The target was the WXG100 family type VII secretion target from Mycobacteroides abscessus.

Target sequence: MTVTDHLKIRPEEVFRAATAAGDHSQTIAGYLNSIDREVYDLLATWKGESATAYSSAWDDLVEILRKMADDLDSLGFRVSDATGQLIQASSSLT

Starting minibinder: SGRILRLLKQLVRDVKEGRLTSEQIIRKLIALLRMTFDRFFEIQAMKKAGADPEEVARLNKEFDEEVLAMRPVMDELFEALKAKRAQ

Computed backbone of the complex, before any changes:
């Protein structure tokens, strides 16, 4: 039995939640890469003012969605790091 | 008028009212993108199959008009996503 077994918050559950946040970010990145490829293929056929307007608006949206995905990765890392520090602090107090 | 445009407007409202996660937003955007692609290719397939040239021209015009009307709504979505991220 370790000190972590007596904590209200189980470290393995916190690490699993941080992994899930990272998995959501990977899923988002995959969708965004797929979208960029599909837009590129579409613009080989679809031309004109409407195609240009759609493409430029989409590029702006993709950029901010990538930043949101980066936020999720950052959150997952901070949760994992904080959990490790909590485990260390609990050990020091015993 | 356009179903894709109406769905995009609903997405903007849902984002502004905080009802959606980032993943839900992306999934809905992907669905709208696919509907737009599907509509474009559907009209091209009609043309290739020998549909009436005037009907094809009308459908292309309606499609182009819907896409151009989507631009300001996509700009509104961009601003709503910026606001969401700032929280």
């Amino acid at each position: 039995m370790t000190v972590t077994d007596h904590l209200k918050i189980r470290p393995e559950e916190v690490f699993r939640a941080a992994t899930a946040a990272g998995d959501h970010s990977q899923t988002i990145a995959g969708y965004l890469n797929s979208i960029d490829r599909e837009v590129y293929d579409l613009l080989a056929t679809w031309k004109g003012e409407s195609a240009t307007a759609y493409s430029s608006a989409w590029d702006d949206l993709v950029e901010i969605l990538r930043k949101m995905a980066d936020d999720l990765d950052s959150l997952g890392f901070r949760v994992s790091d904080a959990t490790g520090q909590l485990i260390q602090a609990s050990s020091s107090l015993t | 008028s356009g179903r894709i445009l109406r769905l995009l407007k609903q997405l903007v409202r849902d984002v502004k009212e905080g009802r959606l996660t980032s993943e839900q937003i992306i999934r809905k955007l992907i669905a709208l993108l696919r509907m737009t692609f599907d509509r474009f290719f559907e009209i091209q397939a009609m043309k290739k199959a020998g549909a009436d040239p005037e009907e094809v021209a009308r459908l292309n015009k309606e499609f182009d008009e819907e896409v151009l009307a989507m631009r300001p709504v996509m700009d509104e979505l961009f601003e709503a996503l910026k606001a969401k991220r700032a929280q």

All structures and binding outcomes described here were predicted by computation, and none was measured.

## Round 1: M74→R/R85→A

The double mutation M74→R/R85→A, in the binder's third helix, was predicted to bind far more weakly than the starting design. M74 had rested against the target's A57 and L61, while R85 had touched target K67 and M68 and formed a salt bridge with D71. The variant could not be placed reliably, so the cost of putting arginine beside a nonpolar patch could not be separated from that of removing it near D71.

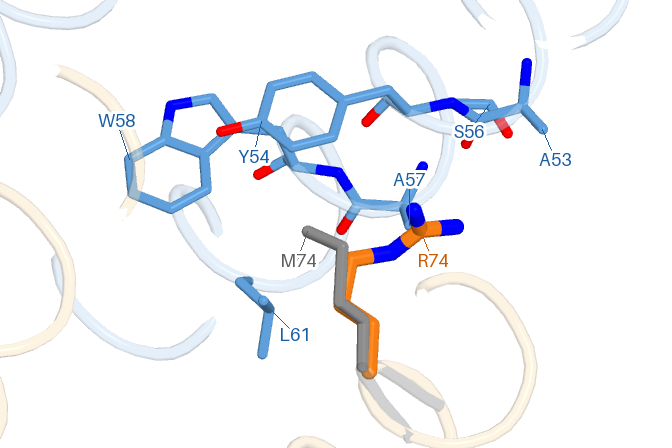
M74→R is overlaid on the earlier pose near target A57 and L61, with the old side chain gray, the new one orange and target residues blue. Only one of the repeated predictions is pictured each time, with dashes for its possible hydrogen bonds; the text goes by what most predictions agree on, which may be fewer bonds.

## Round 2: I26→L/R85→P

Predicted affinity decreased with I26→L/R85→P. In the binder's second helix, I26 had nestled against target I28 and L65. Leucine branches differently, and proline both strains helices and cannot replace the salt bridge to target D71. Either change might have been responsible, and the variant's position on the target was uncertain.

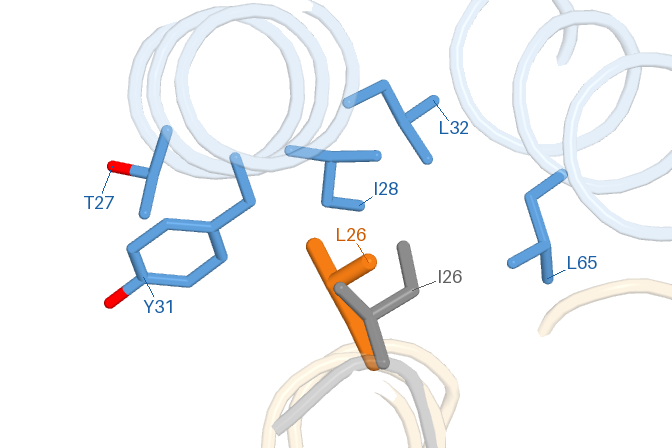
I26→L is superimposed on the earlier pose beside target I28, L32 and L65.

## Round 3: S22→N

S22→N left predicted binding about the same and was not kept. The serine, in helix 2, had only grazed target M68, whereas the longer asparagine lay against it. A polar amide probably gained little from touching a nonpolar methionine.

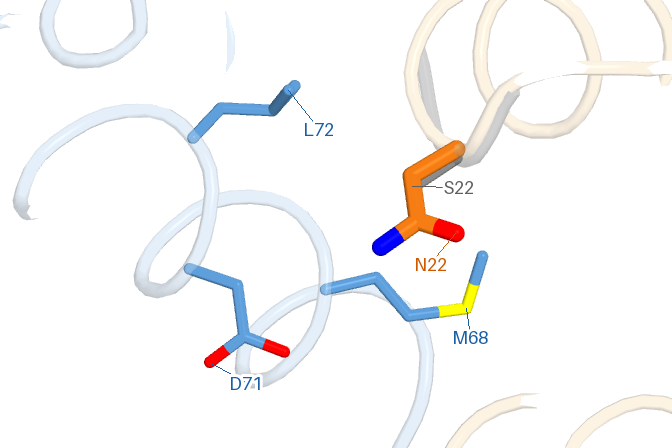
S22→N is shown near target M68, D71 and L72, with the old binder laid onto the new pose.

## Round 4: F63→A

With F63→A, the binder came out far behind the start in the prediction. The phenylalanine, in helix 3, had met W46 in a loop of the target. No dependable complex emerged, but a methyl group could hardly cover a tryptophan as a ring had, which suggested that this aromatic contact mattered.

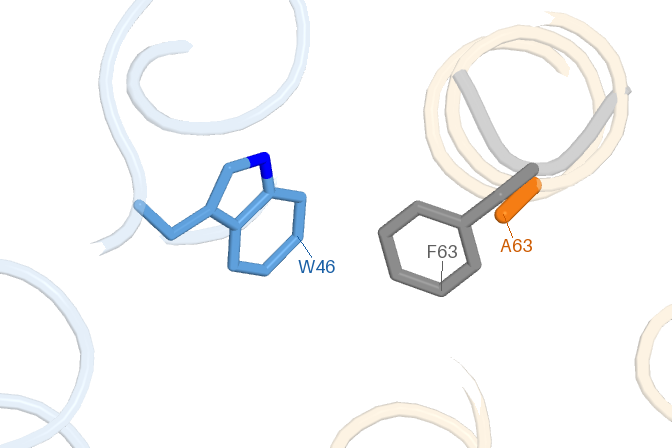
F63→A is overlaid on the earlier pose next to target W46.

## Round 5: T36→I

T36→I was predicted to diminish binding. The helix 2 threonine had sat against target Y54. Isoleucine retains its branching but replaces the hydroxyl with a larger, nonpolar group. Crowding or the loss of polarity could have hurt, although the modelled complex was too uncertain to tell.

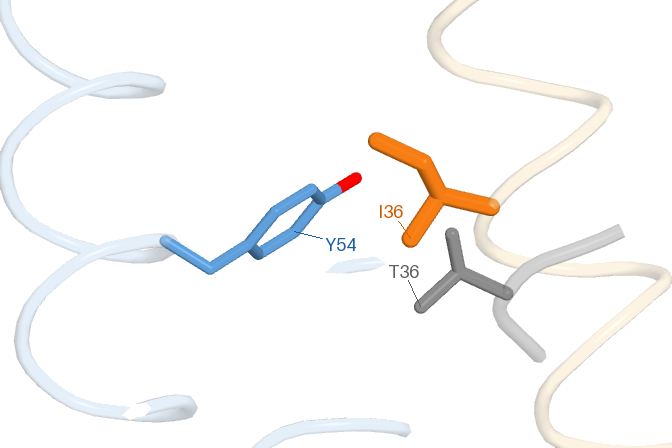
T36→I is shown beside target Y54.

## Round 6: K84→E

The charge reversal K84→E came out behind in the prediction. K84, near the end of helix 3, had made no steady contact with the target, and the variant had no trustworthy placement. The contacts did not explain this result.

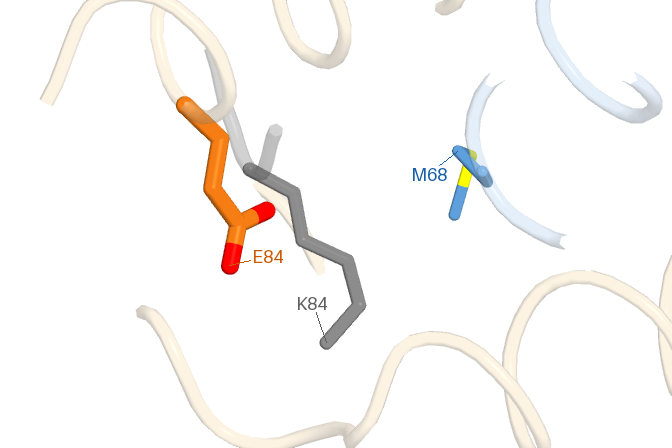
K84→E is shown with target M68.

## Round 7: V67→L

A binder carrying V67→L was predicted to bind more weakly than the start. In helix 3, V67 had fitted among target W46, S50 and Y54. The new contacts could not be established, but leucine is also nonpolar, so its longer reach was the likelier problem.

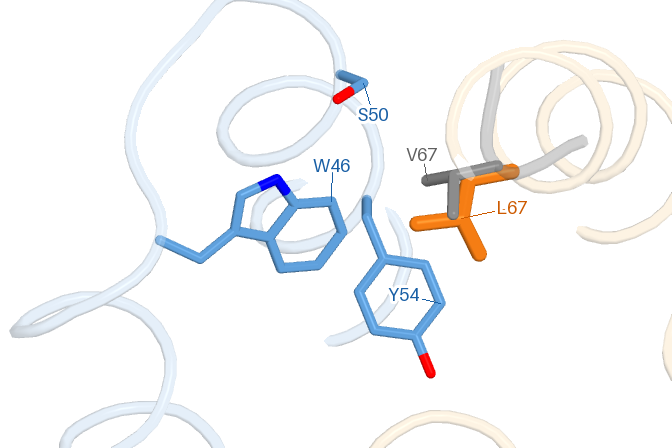
V67→L is shown among target W46, S50 and Y54.

## Round 8: L81→F

L81→F decreased predicted affinity. The leucine, late in helix 3, had leaned on target I64 and M68. A rigid aromatic ring may have fitted that surface less easily, though there was no reliable model of the variant to confirm it.

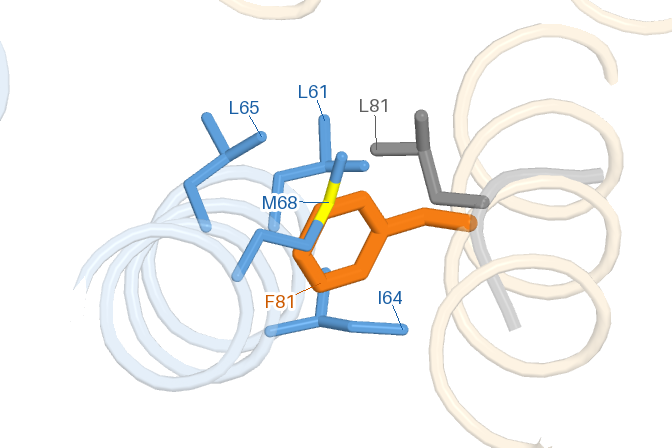
L81→F is superimposed on the earlier pose near target I64, L65 and M68.

## Round 9: M74→E

M74→E came out about level in the prediction and was not carried forward. Where methionine had contacted target A57 and L61, glutamate only brushed A57. Binder L77 also lost target L61, and binder R85 lost target M68. Position 74 thus seemed to tolerate a negative charge, so the loss of methionine alone was unlikely to explain round 1.

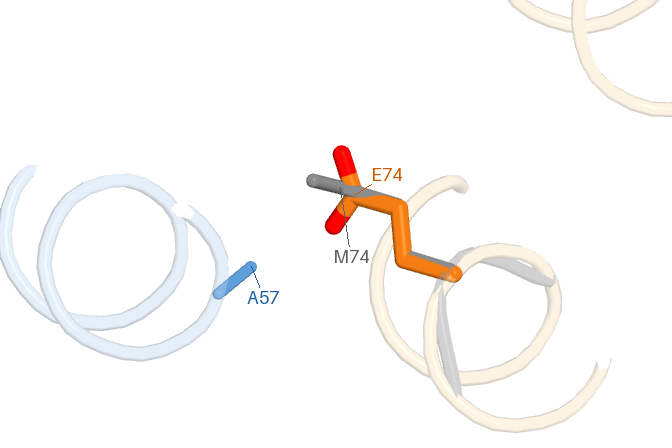
M74→E is shown beside target A57, with the old binder laid onto the new pose.

## Round 10: I30→W/D64→S

Together, I30→W/D64→S were predicted to diminish binding, leaving the start as the best design so far. I30, in helix 2, had lain against target Y31 and I35, and D64, in helix 3, had hydrogen-bonded to target S50. Tryptophan may have been too bulky or serine too short, but the variant's binding arrangement remained unresolved.

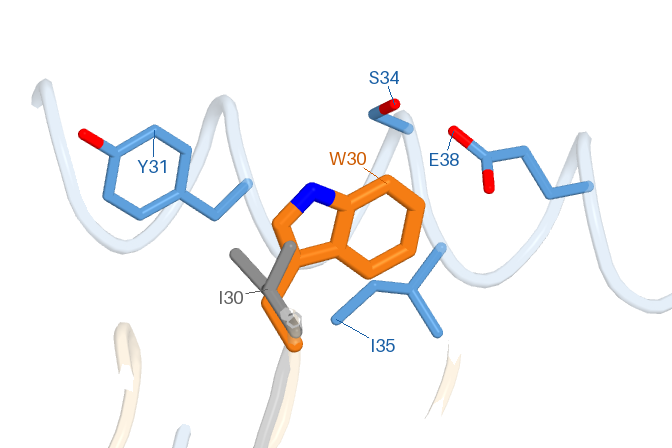
I30→W is overlaid on the earlier pose near target Y31 and I35.

## Round 11: L29→V/R71→K

The L29→V/R71→K variant was predicted to bind far more tightly and became the best design so far. In helix 2, the smaller valine preserved leucine's contact with target L65. In helix 3, lysine stayed against target A53 and A57 but gave up arginine's hydrogen bonds to S56 and the A53 backbone.

These contacts did not account for so large a gain. Smaller side chains might have let the helices settle better on the target, but neither mutation was tested alone.

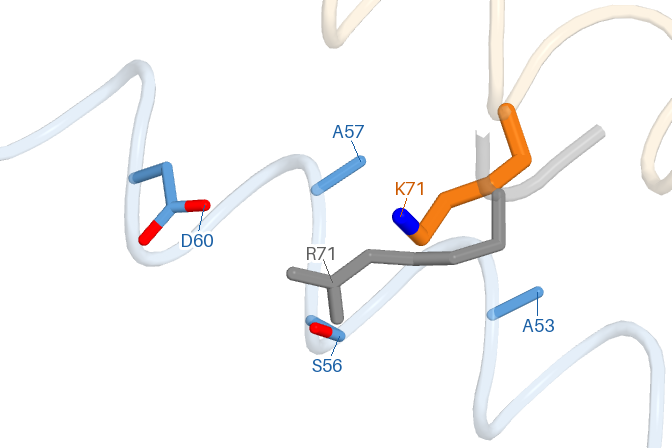
R71→K is shown with target A53, S56, A57 and D60.

## Round 12: F37→R

Adding F37→R to that design increased predicted affinity, and the mutation was kept. The helix 2 phenylalanine had touched target V39 and L42. Arginine retained L42 and formed a salt bridge with target E38, plausibly suiting a spot where nonpolar surface bordered an acidic residue.

Elsewhere, binder S22 gained contact with target M68, and binder L33 reached target I35 and made a backbone hydrogen bond to target Y54. That tyrosine lost its contacts with binder V67 and M74.

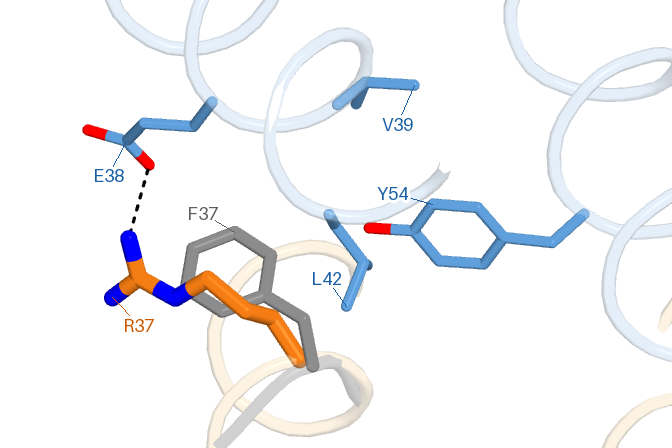
F37→R is shown near target E38, V39 and L42.

## Round 13: K71→I

Predicted affinity was essentially unchanged by K71→I, so lysine stayed. Both side chains touched target A53 and A57, with isoleucine exchanging S56 for Y54. Binder R27 gained a hydrogen bond to target Y31, while binder S22 and I26 lost target M68, among other shifts. Gains and losses may have balanced, and a positive charge at position 71 appeared dispensable.

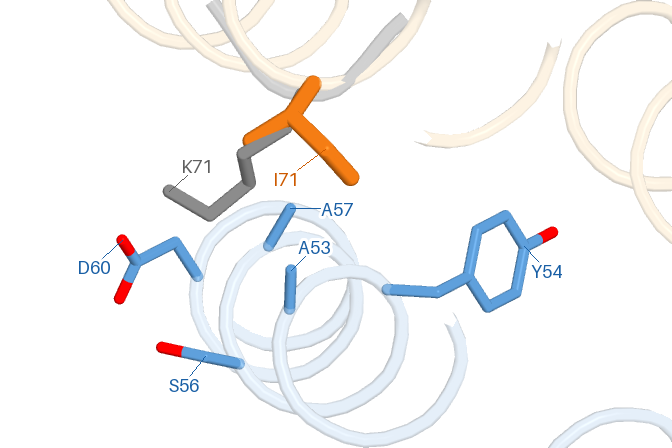
K71→I is shown beside target A53, Y54, S56 and A57.

## Round 14: L33→A

L33→A was predicted to boost binding and joined the mutations carried forward. Leucine, in helix 2, had contacted target I35, Y54 and W58. Alanine kept I35 and W58 but lost Y54, including the backbone hydrogen bond.

Meanwhile, binder V67 and M74 regained target Y54 and binder R34 reached target I35, although a few contacts lapsed, including that of binder F78 with target L61. Removing bulk may have let neighbouring side chains close around the tyrosine.

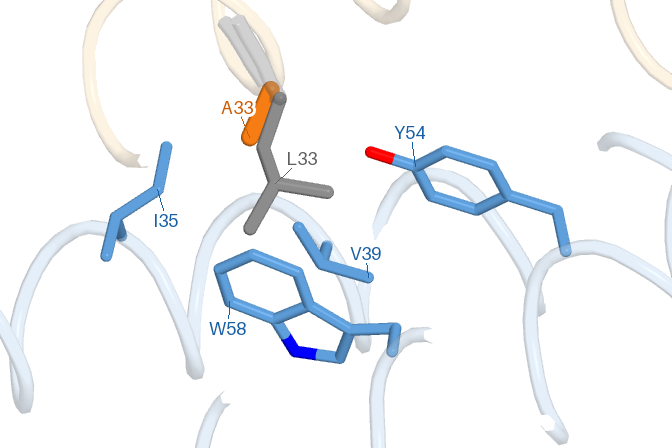
L33→A is shown among target I35, V39, Y54 and W58.

## Round 15: S22→T/L81→W

The pair S22→T/L81→W came out far behind the best design so far in the prediction. Threonine made fuller contact with target M68 and L72 than serine had. Tryptophan touched target I64 and M68, as leucine had, while binder R85 lost I64. These modest changes did not explain the large drop, although round 8 also hinted that position 81 accommodated aromatic rings poorly.

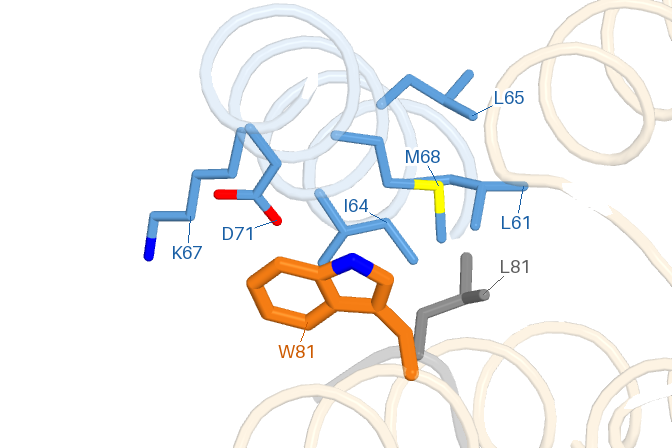
L81→W is shown near target I64, K67 and M68.

## Round 16: V29→I

V29→I made little difference to predicted binding, and valine was retained. Isoleucine still met target L65, but nearby binder I26 lost target L65 and A69. The extra carbon seemed to be tolerated at some expense to the neighbour one helical turn away.

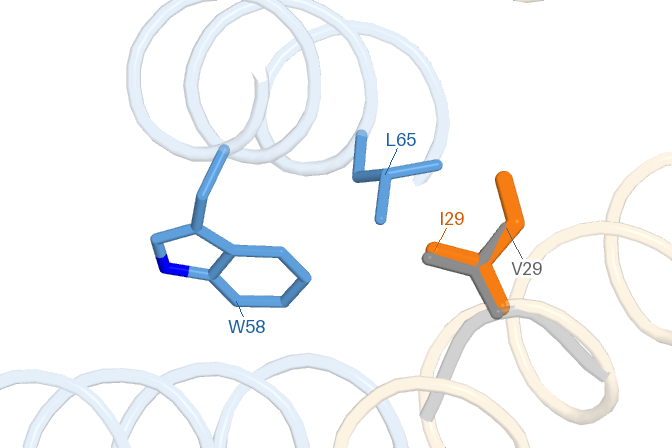
V29→I is shown with target W58 and L65.

## Round 17: I26→Y/K71→Y

With I26→Y/K71→Y, the binder was predicted to bind more weakly. I26 had fitted among target I28, L32, L65, M68 and A69. Tyrosine kept I28 and L65 and hydrogen-bonded to the backbones of L65 and A69, but lost L32 and M68. At binder position 71, tyrosine added target A57 to the existing A53 contact.

Other helix 3 residues gained contacts, while E23, I25 and R27 in binder helix 2 lost some. A ring at position 26 may have unsettled that helix, though the two mutations were not separated.

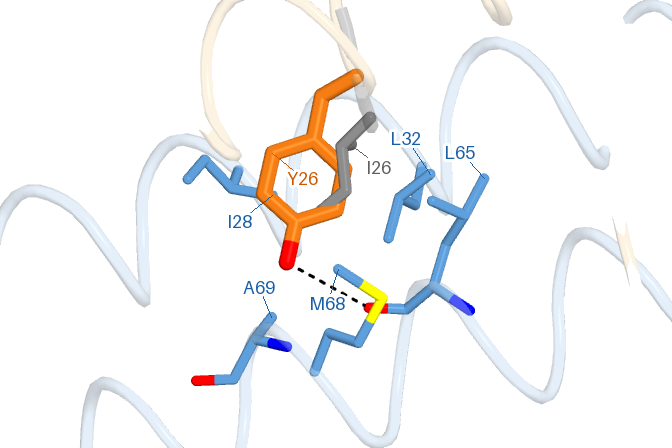
I26→Y is shown among target I28, L32, L65, M68 and A69.

## Round 18: R85→L

R85→L neither raised nor lowered predicted affinity appreciably and was not adopted. Leucine preserved the contacts with target I64 and M68. It gave up the salt bridge to target D71, but also removed a positive charge from beside target K67, and those effects may have cancelled.

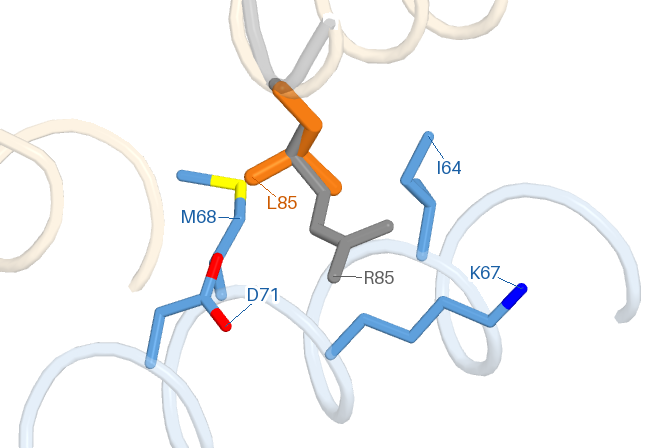
R85→L is shown beside target I64, K67, M68 and D71.

## The best design and what the target wanted

The best design overall came from round 14 and carried L29→V/L33→A/F37→R/R71→K. It had a confidently modelled interface and was predicted to bind far more tightly than the start.

Final sequence: SGRILRLLKQLVRDVKEGRLTSEQIIRKVIALARMTRDRFFEIQAMKKAGADPEEVARLNKEFDEEVLAMKPVMDELFEALKAKRAQ

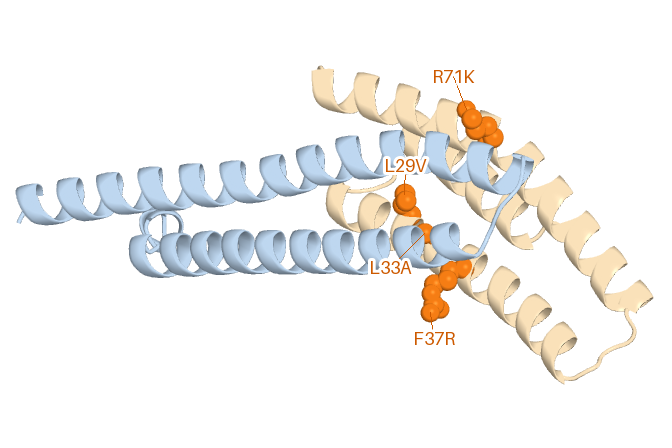
The whole final complex is shown with the target pale blue, the binder pale orange and the side chains that differ from the start as orange spheres.

The predictions favored a largely nonpolar face on binder helices 2 and 3, with side chains of carefully matched size. Binder I26, V29, I30 and A33 covered the surface around target I28, I35, W58 and L65, with alanine preferred over leucine at 33 and either valine or isoleucine accepted at 29. Around target W46 and Y54, the favored binder residues were an aromatic F63 and the compact T36 and V67. Leucine at 81 suited target I64 and M68.

Near target E38, the predictions preferred arginine to phenylalanine at binder position 37, although in the final model the salt bridge came from binder R34. Positions 22, 71, 74 and 85 each tolerated a substitution with little predicted change.

The changes to avoid were removing the ring at 63, placing the larger side chains tried at 36, 67 and 81, and reversing the charge at 84. Aromatics at 26 and 30 were also suspect, though tested only alongside other mutations. Overall, the predictions appeared to reward a good fit more consistently than additional bulk or hydrogen bonds.